Mutational analysis of a minibinder against a DUF2947 domain-containing protein

The target was a DUF2947 domain-containing protein with the sequence: MNYITLDDYKKAWVFRHKDMPVSADDAANIKPMSLERAAVLWTTMVSREFDHPDFFDKTDWCGQDESYSQEVNWESAWENGDEQLPEAILAHLDWQANTTVYFCMGRDNIIETTFDVFKRNWQNFMFLADGSLLIGKKRNTVVQFLESGMAKLGEKPSA

The starting design was a 65-residue minibinder: MKELFEKFFTFEDKEEARQFILDAAEKLGGNFDIEELIDYFERAYNNKDAKKALKSHAEELAKNQ

Predicted starting complex, target first:
């Protein structure tokens, strides 16, 4: 089984409250991964050596300064309740609405959705975790959100 | 339980709120992850909608006592 239902996800309450509403259609497209699928995706696309973004170092592409070109503040927009992600993040990603995205909180904790669902509900995702890597299926651009309130804008290395 | 969480959200200082809930942990029961609730409080502290959502969640946990 590649996914668990959102109702079975331990932290699903983040997506259920009227003060931070998620539509039924959007909730149907928020798909937490099973532990097995998350581990495979993480070790394939993110890191073989480290289980959490806090531990990336220069031996991983995610920890190399060269992977990132810009830092922007995400936290002010989040605290202000802004409906949209900061424009610099949106411009950097430049993904289509239907791009499959992975919100990677750690080796055992990845949520799959689409970019439009992520964008509409980014407040919920950042409430769930404030130190995550956002990657897109078949896309080179990435964003690493940091607990400091900054986001690093980058790209995967060329094969 | 409800009154406890209502007090929790009245503190203006995150560390005072953290200490209050830790001191009252036994009143929340053994089925709550107190450290997780504190982490969510710290994230939600300056976000009005997230704070409301967390309060609703805490009330649901209290009903299951």
């Amino acid at each position: 089984m590649n996914y668990i239902t959102l109702d079975d996800y331990k932290k699903a309450w983040v997506f259920r409250h009227k003060d931070m509403p998620v539509s039924a259609d959007d909730a149907a497209n928020i798909k937490p991964m099973s532990l097995e699928r998350a581990a495979v995706l993480w070790t394939t696309m993110v890191s073989r050596e480290f289980d959490h973004p806090d531990f990336f170092d220069k031996t991983d592409w995610c920890g190399q300064d060269e992977s990132y070109s810009q830092e922007v503040n995400w936290e002010s927009a989040w605290e202000n309740g802004d409906e949209q992600l900061p424009e610099a993040i949106l411009a950097h990603l430049d993904w289509q609405a239907n791009t499959t995205v992975y919100f990677c909180m750690g080796r055992d904790n990845i949520i799959e959705t689409t970019f439009d669902v992520f964008k509409r509900n980014w407040q919920n995702f950042m409430f769930l975790a404030d130190g995550s890597l956002l990657i897109g299926k078949k896309r080179n651009t990435v964003v690493q959100f940091l607990e400091s309130g900054m986001a690093k804008l980058g790209e995967k290395p060329s094969a | 339980m409800k009154e406890l969480f209502e007090k929790f959200f009245t503190f203006e200082d995150k560390e005072e709120a953290r200490q209050f809930i830790l001191d009252a942990a036994e009143k929340l029961g053994g089925n709550f992850d107190i450290e997780e609730l504190i982490d969510y409080f710290e994230r939600a502290y300056n976000n009005k909608d997230a704070k409301k959502a967390l309060k609703s969640h805490a009330e649901e946990l209290a009903k299951n006592q």

All structures and binding outcomes reported here were predicted computationally, and none was measured.

In the Y40F/Y45K mutant, predicted recognition of the target improved over the starting design, and it became the baseline. On binder helix 3, Phe40 kept the tyrosine's contacts with target Trp13, Val14 and Phe127 and also reached Lys11. Binder loop residue 45 made no stable contact before or after. Binder Glu36 switched its salt bridge from target Lys11 to Lys10, which also paired with binder Asp33. Losing the hydroxyl may have suited this largely nonpolar patch, but neither mutation was tested alone.

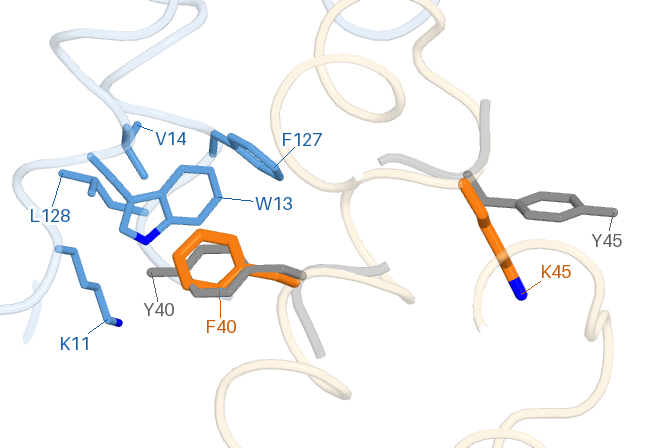
Y40F and Y45K with target Lys11, Trp13, Val14 and Phe127, showing old side chains in gray, new ones in orange and target residues in blue. These views use one predicted model apiece and draw its polar contacts as dashes; some don't hold up in repeat predictions, and the text doesn't count them.

With E36F and R43K, the binder was expected to bind far less tightly than the baseline, and no reliable complex was obtained. Binder Glu36 had paired with target Lys10, while Arg43 had formed a salt bridge to target Asp130 and hydrogen bonds to the backbone of Phe127 and Leu128. Lysine kept the charge but lacked arginine's branched set of hydrogen-bond donors, and phenylalanine could form no salt bridge, so either change could have been responsible.

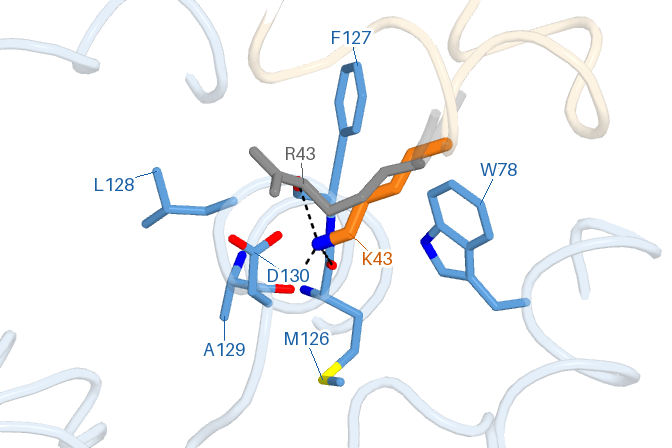
R43K with target Phe127, Leu128 and Asp130.

The R43Y mutant, modelled with the target, was seemingly a much weaker binder and had no well-defined placement. This single change implicated binder Arg43 directly. A neutral aromatic side chain presumably could not both pair with target Asp130 and satisfy the neighbouring backbone.

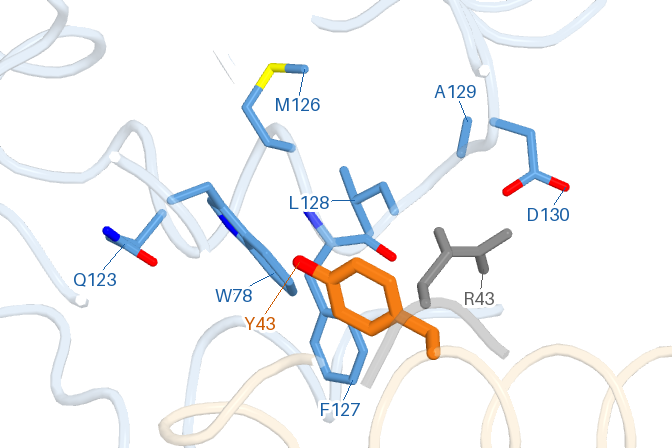
R43Y superimposed on the baseline pose, with target Phe127, Leu128 and Asp130.

Predicted binding after F40I, D49I and A50L was sharply reduced, and the binding mode became uncertain. On binder helix 4, Asp49 had only grazed target Asp19 and Met20, whereas Ala50 had rested against target Trp78 and Phe127. Crowding by leucine and loss of the binder's Phe40 ring were both plausible causes.

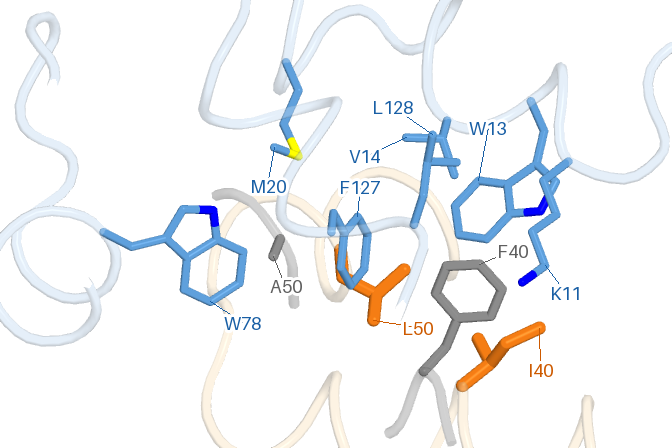
F40I and A50L overlaid on the baseline pose, with target Trp13, Met20, Trp78 and Phe127.

In the N47I mutant, computed recognition was far poorer than in the baseline, with no dependable arrangement of the chains. Asn47, in the binder loop between helices 3 and 4, had lain against target Trp78 and hydrogen-bonded to its backbone and to Gln123. Isoleucine is similar in size but lacks the amide, which suggested that these polar contacts mattered.

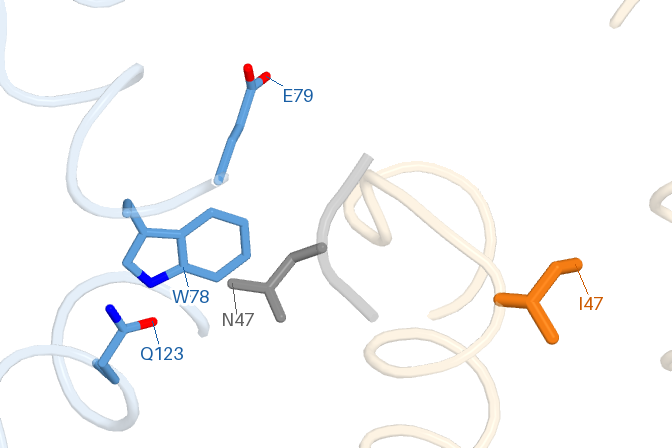
N47I placed on the baseline pose, with target Trp78, Glu79 and Gln123.

With A44I, N47T and A50K, the binder was expected to bind much less tightly and could not be positioned reliably. The mutations removed the binder's Asn47 amide and enlarged alanines that had touched target Phe127. Lys50 would also have brought a charge against aromatic rings, although the individual effects could not be separated.

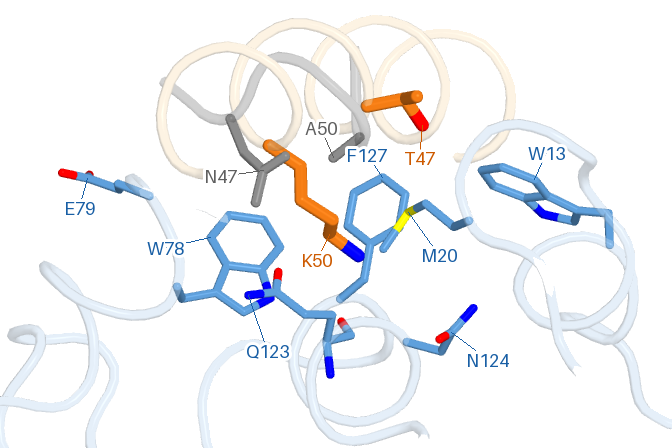
N47T and A50K overlaid on the baseline pose, with target Met20, Trp78, Gln123 and Phe127.

The modelled L54S mutant appeared to be a far weaker binder, without a settled orientation on the target. Leu54, on binder helix 4, had contacted target Trp13. A small polar serine probably gave up this hydrophobic contact and may also have loosened the binder's own helical packing.

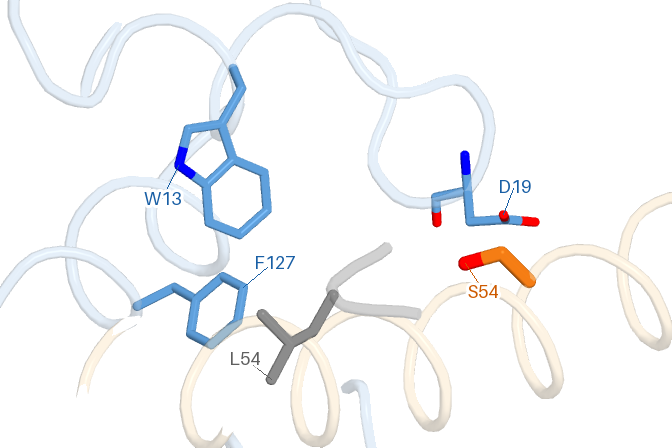
L54S superimposed on the baseline pose, with target Trp13, Asp19 and Phe127.

Computed binding after D33E, N46Y and A50L fell steeply, leaving no trustworthy complex. Binder Asp33 had paired with target Lys10, and binder Asn46 had leaned on target Glu79. The recurrence of Leu50 in a poor mutant was consistent with limited room beside target Trp78 and Phe127, but did not establish it.

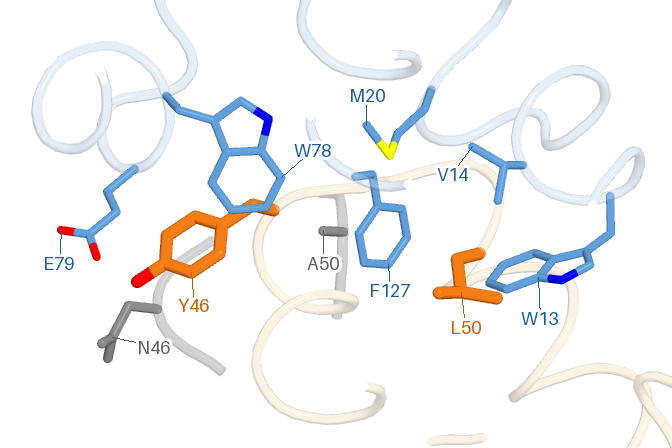
N46Y and A50L placed on the baseline pose, with target Trp78, Glu79 and Phe127.

In the A53L mutant, predicted recognition was much poorer than in the baseline. Ala53, on binder helix 4, had sat against target His17. Leucine may have fitted this space badly, but the complex was too uncertain to show how.

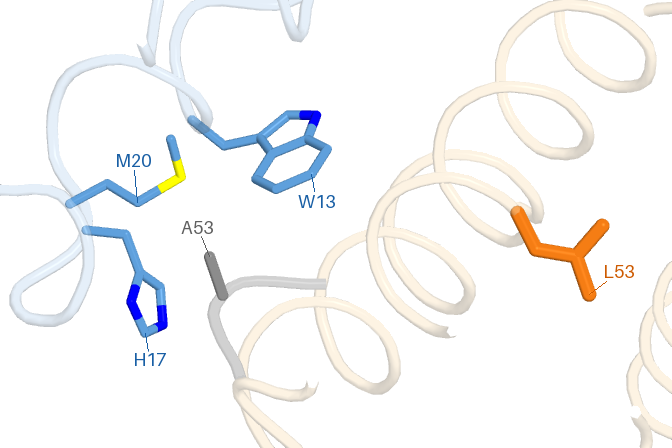
A53L overlaid on the baseline pose, with target Trp13, His17 and Met20.

With D33E and H57Y, the binder was expected to bind less tightly. Binder Glu33 preserved the salt bridge to target Lys10, while binder Glu36 shifted from that lysine to Lys11. On binder helix 4, Tyr57 still touched target Trp13 but lost the histidine's hydrogen bond to it. Either that loss or the rearranged ion pairs could have explained the decline.

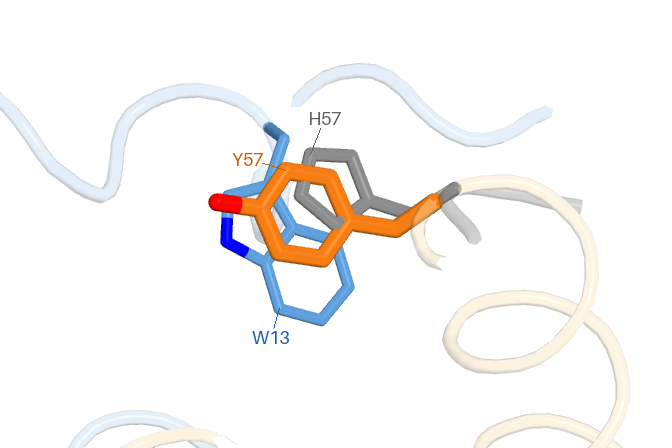
H57Y with target Trp13.

The F40Y/N46K/N47M mutant, modelled in complex with the target, was seemingly a far weaker binder and adopted no convincing orientation. Binder Lys46 might have complemented the nearby target Glu79, but Met47 could not reproduce the asparagine's hydrogen bonds to target Trp78 and Gln123. Because Tyr40 had been accommodated in the starting design, the loop mutations were the likelier cause of so large a decline.

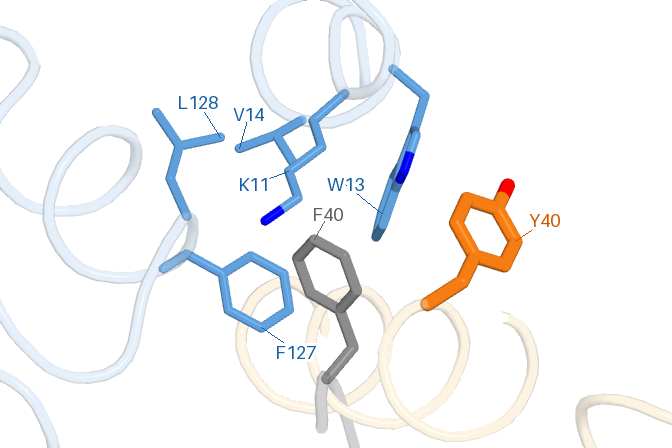
F40Y superimposed on the baseline pose, with target Lys11, Trp13, Val14 and Phe127.

Predicted binding after A53I was essentially unchanged, and the mutation was not retained. Binder Ile53 kept contact with target His17 and reached Trp13, Met20 and Phe127, and binder Lys52 gained a salt bridge to target Asp19. These gains may have been offset, as binder Asp49 approached the like-charged Asp19 and binder Ser56 lost contact with His17. The contrast with leucine suggested that shape mattered more than volume here.

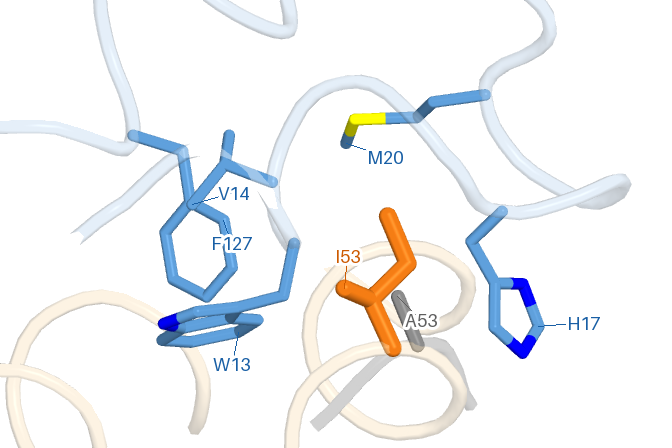
A53I with target Trp13, His17, Met20 and Phe127.

In the A44M/N47D/A53M mutant, computed recognition was far poorer than in the baseline, and the interface was ill defined. Long methionines replaced the binder alanines facing target Phe127 and His17. Asp47 had nearly the shape of asparagine, but its charged carboxylate could not donate a hydrogen bond and would have lain near target Glu79. Any of these changes could have disrupted the fit.

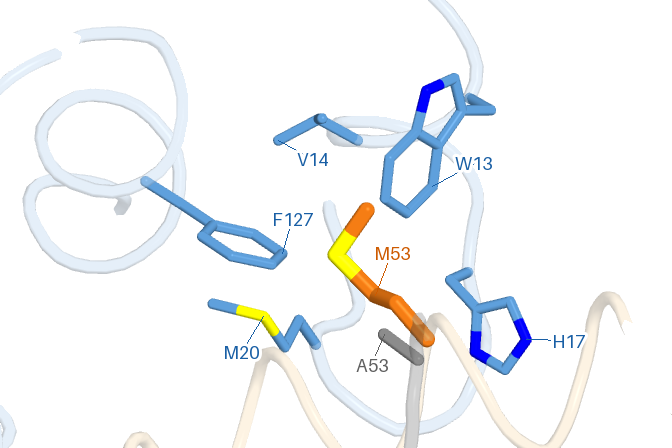
A53M placed on the baseline pose, with target Trp13, His17, Met20 and Phe127.

With R43L and N47Y, the binder was expected to bind much less tightly, and its position on the target was unresolved. Leucine offered neither a charge for target Asp130 nor side-chain donors for the adjacent backbone, and tyrosine was probably too long to replace the compact amide beside target Trp78 and Gln123. The result agreed with the single mutants at both binder positions.

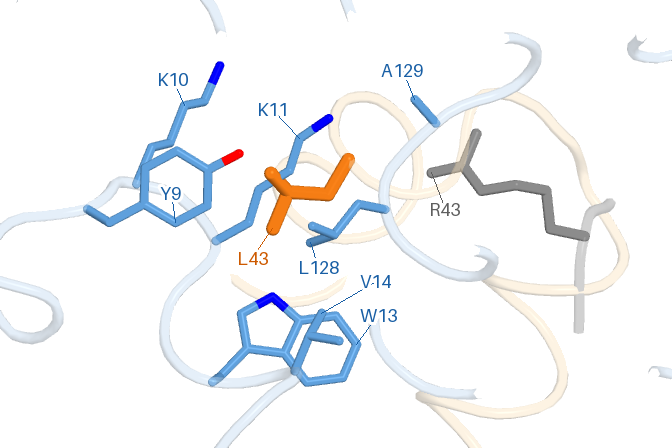
R43L overlaid on the baseline pose, with target Lys11, Trp13, Leu128 and Ala129.

The modelled G30L/D49K/A50V mutant appeared to be a stronger binder and became the new baseline. Binder Val50 kept the alanine's contacts with target Trp78 and Phe127 and added Met20, suggesting room for a modestly larger nonpolar group. Binder Lys49 settled against target Asp19 and Met20, replacing a negative charge with a positive one beside the aspartate, while binder loop residue 30 still made no lasting contact. Elsewhere, binder Lys45 formed a salt bridge with target Glu75, and binder Asp39 no longer lay close to the like-charged target Asp130. Binder Arg43 lost its packing against Asp130 and exchanged its hydrogen bond to the target Leu128 backbone for a packing contact with that residue. Better filling and charge matching were both plausible explanations, but no single mutation could be credited.

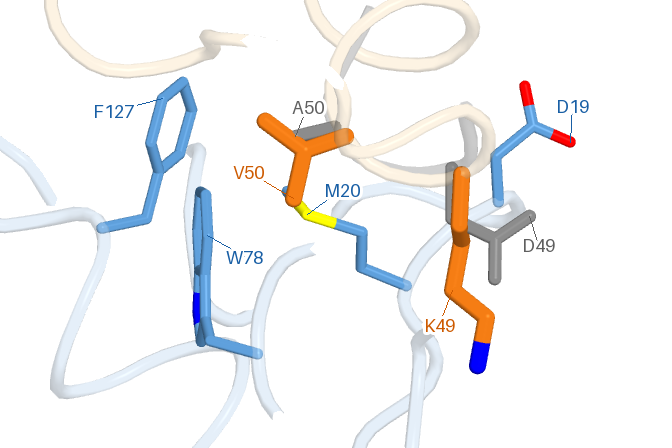
A50V and D49K with target Asp19, Met20, Trp78 and Phe127.

Predicted binding after F40S, N47Y and S56F was greatly reduced relative to the new baseline, and no credible complex emerged. Serine removed the binder ring that had covered target Lys11, Trp13, Val14 and Phe127. The mutant also lacked the Asn47 amide and the Ser56 hydroxyl, which had hydrogen-bonded to target His17. With separate parts of the interface altered together, the loss could not be assigned to one of them.

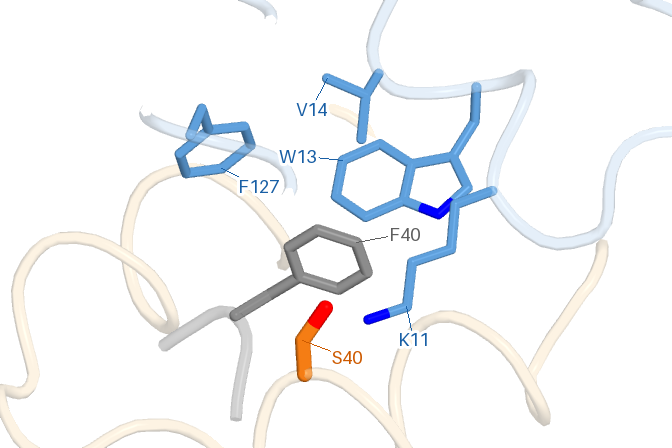
F40S with target Lys11, Trp13, Val14 and Phe127.

In the F41A mutant, computed recognition was greatly improved over the baseline, and the mutation was retained. Position 41, on binder helix 3, made no persistent target contact as either phenylalanine or alanine. Nearby, the backbone of binder Ala44 gained a hydrogen bond to target Trp78, and binder Arg43 again rested against target Asp130 instead of Leu128. Binder Lys45 lost its packing against target Glu79, and binder Asn46 lost a backbone hydrogen bond to the same residue. Removing the bulky ring may have let the helix and loop settle differently, although these small contact changes did not by themselves explain the size of the gain.

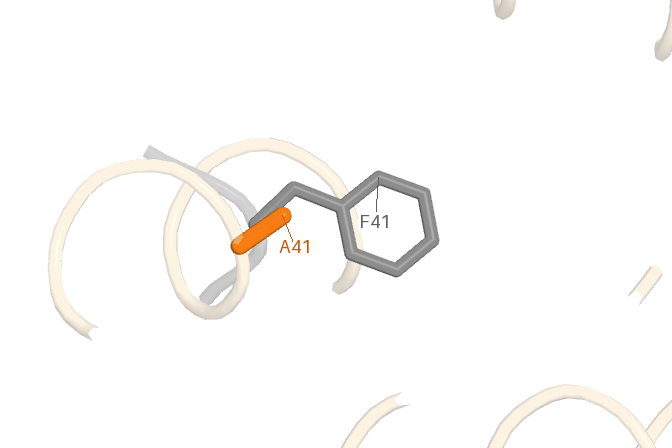
F41A, with no target residue near enough to be drawn.

With R43A, the binder was expected to bind far less tightly than the Ala41 baseline and no longer had a clear binding mode. Truncation removed the side chain that had paired with target Asp130, hydrogen-bonded to the Phe127 backbone and lain against Ala129. The improved design thus appeared to remain dependent on binder Arg43, despite that residue's proximity to the like-charged target Lys11.

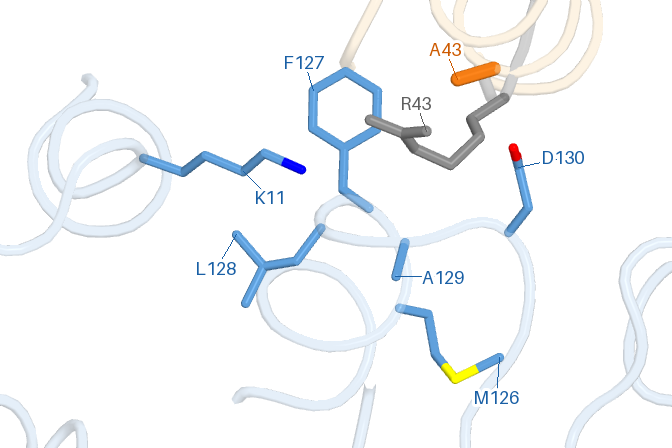
R43A superimposed on the baseline pose, with target Lys11, Phe127, Ala129 and Asp130.

The best design overall carried G30L, Y40F, F41A, Y45K, D49K and A50V. Its interface was modelled with confidence, and it was predicted to bind far better than the starting design. Its sequence was: MKELFEKFFTFEDKEEARQFILDAAEKLGLNFDIEELIDFAERAKNNKKVKKALKSHAEELAKNQ

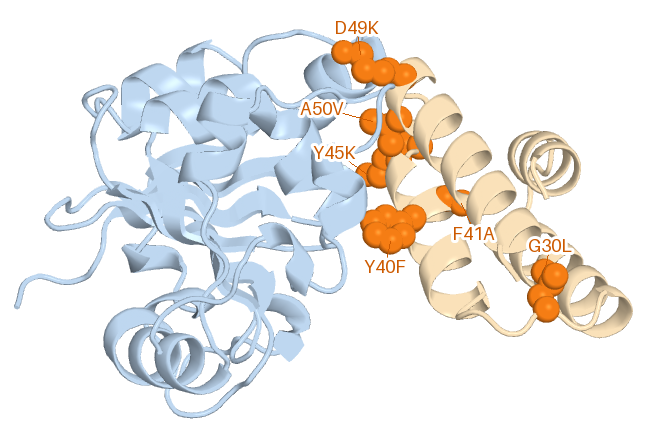
The final complex, with the target in pale blue, the binder in pale orange and the side chains that differ from the starting design as orange spheres.

Taken together, the predictions favored a binder that covered target Trp13, Trp78 and Phe127 with helices 3 and 4 and their connecting loop, anchored by specific polar contacts. The clearest preferences were for arginine at binder position 43, facing target Asp130 and the Phe127 backbone, and asparagine at 47, bridging the target Trp78 backbone and Gln123. Every mutant that replaced either was predicted to bind far more weakly. The preferred nonpolar residues were phenylalanine at 40, valine at 50, alanine or isoleucine at 53 and leucine at 54, although the evidence at 40 and 50 came only from combined mutations, and Leu54 was not among the final design's direct contacts.

Around this core, the favored design placed binder lysines at 45, 49 and 52 beside target Glu75 and Asp19, and kept binder Ser56 and His57 as hydrogen-bond partners for target His17 and Trp13. It retained a small residue at 44, and alanine was strongly preferred to phenylalanine at 41 even without touching the target. The predictions argued against replacing Arg43 or Asn47, against leucine at 53 and serine at 54, and, less directly, against leucine or lysine at 50 and loss of the aromatic ring at 40.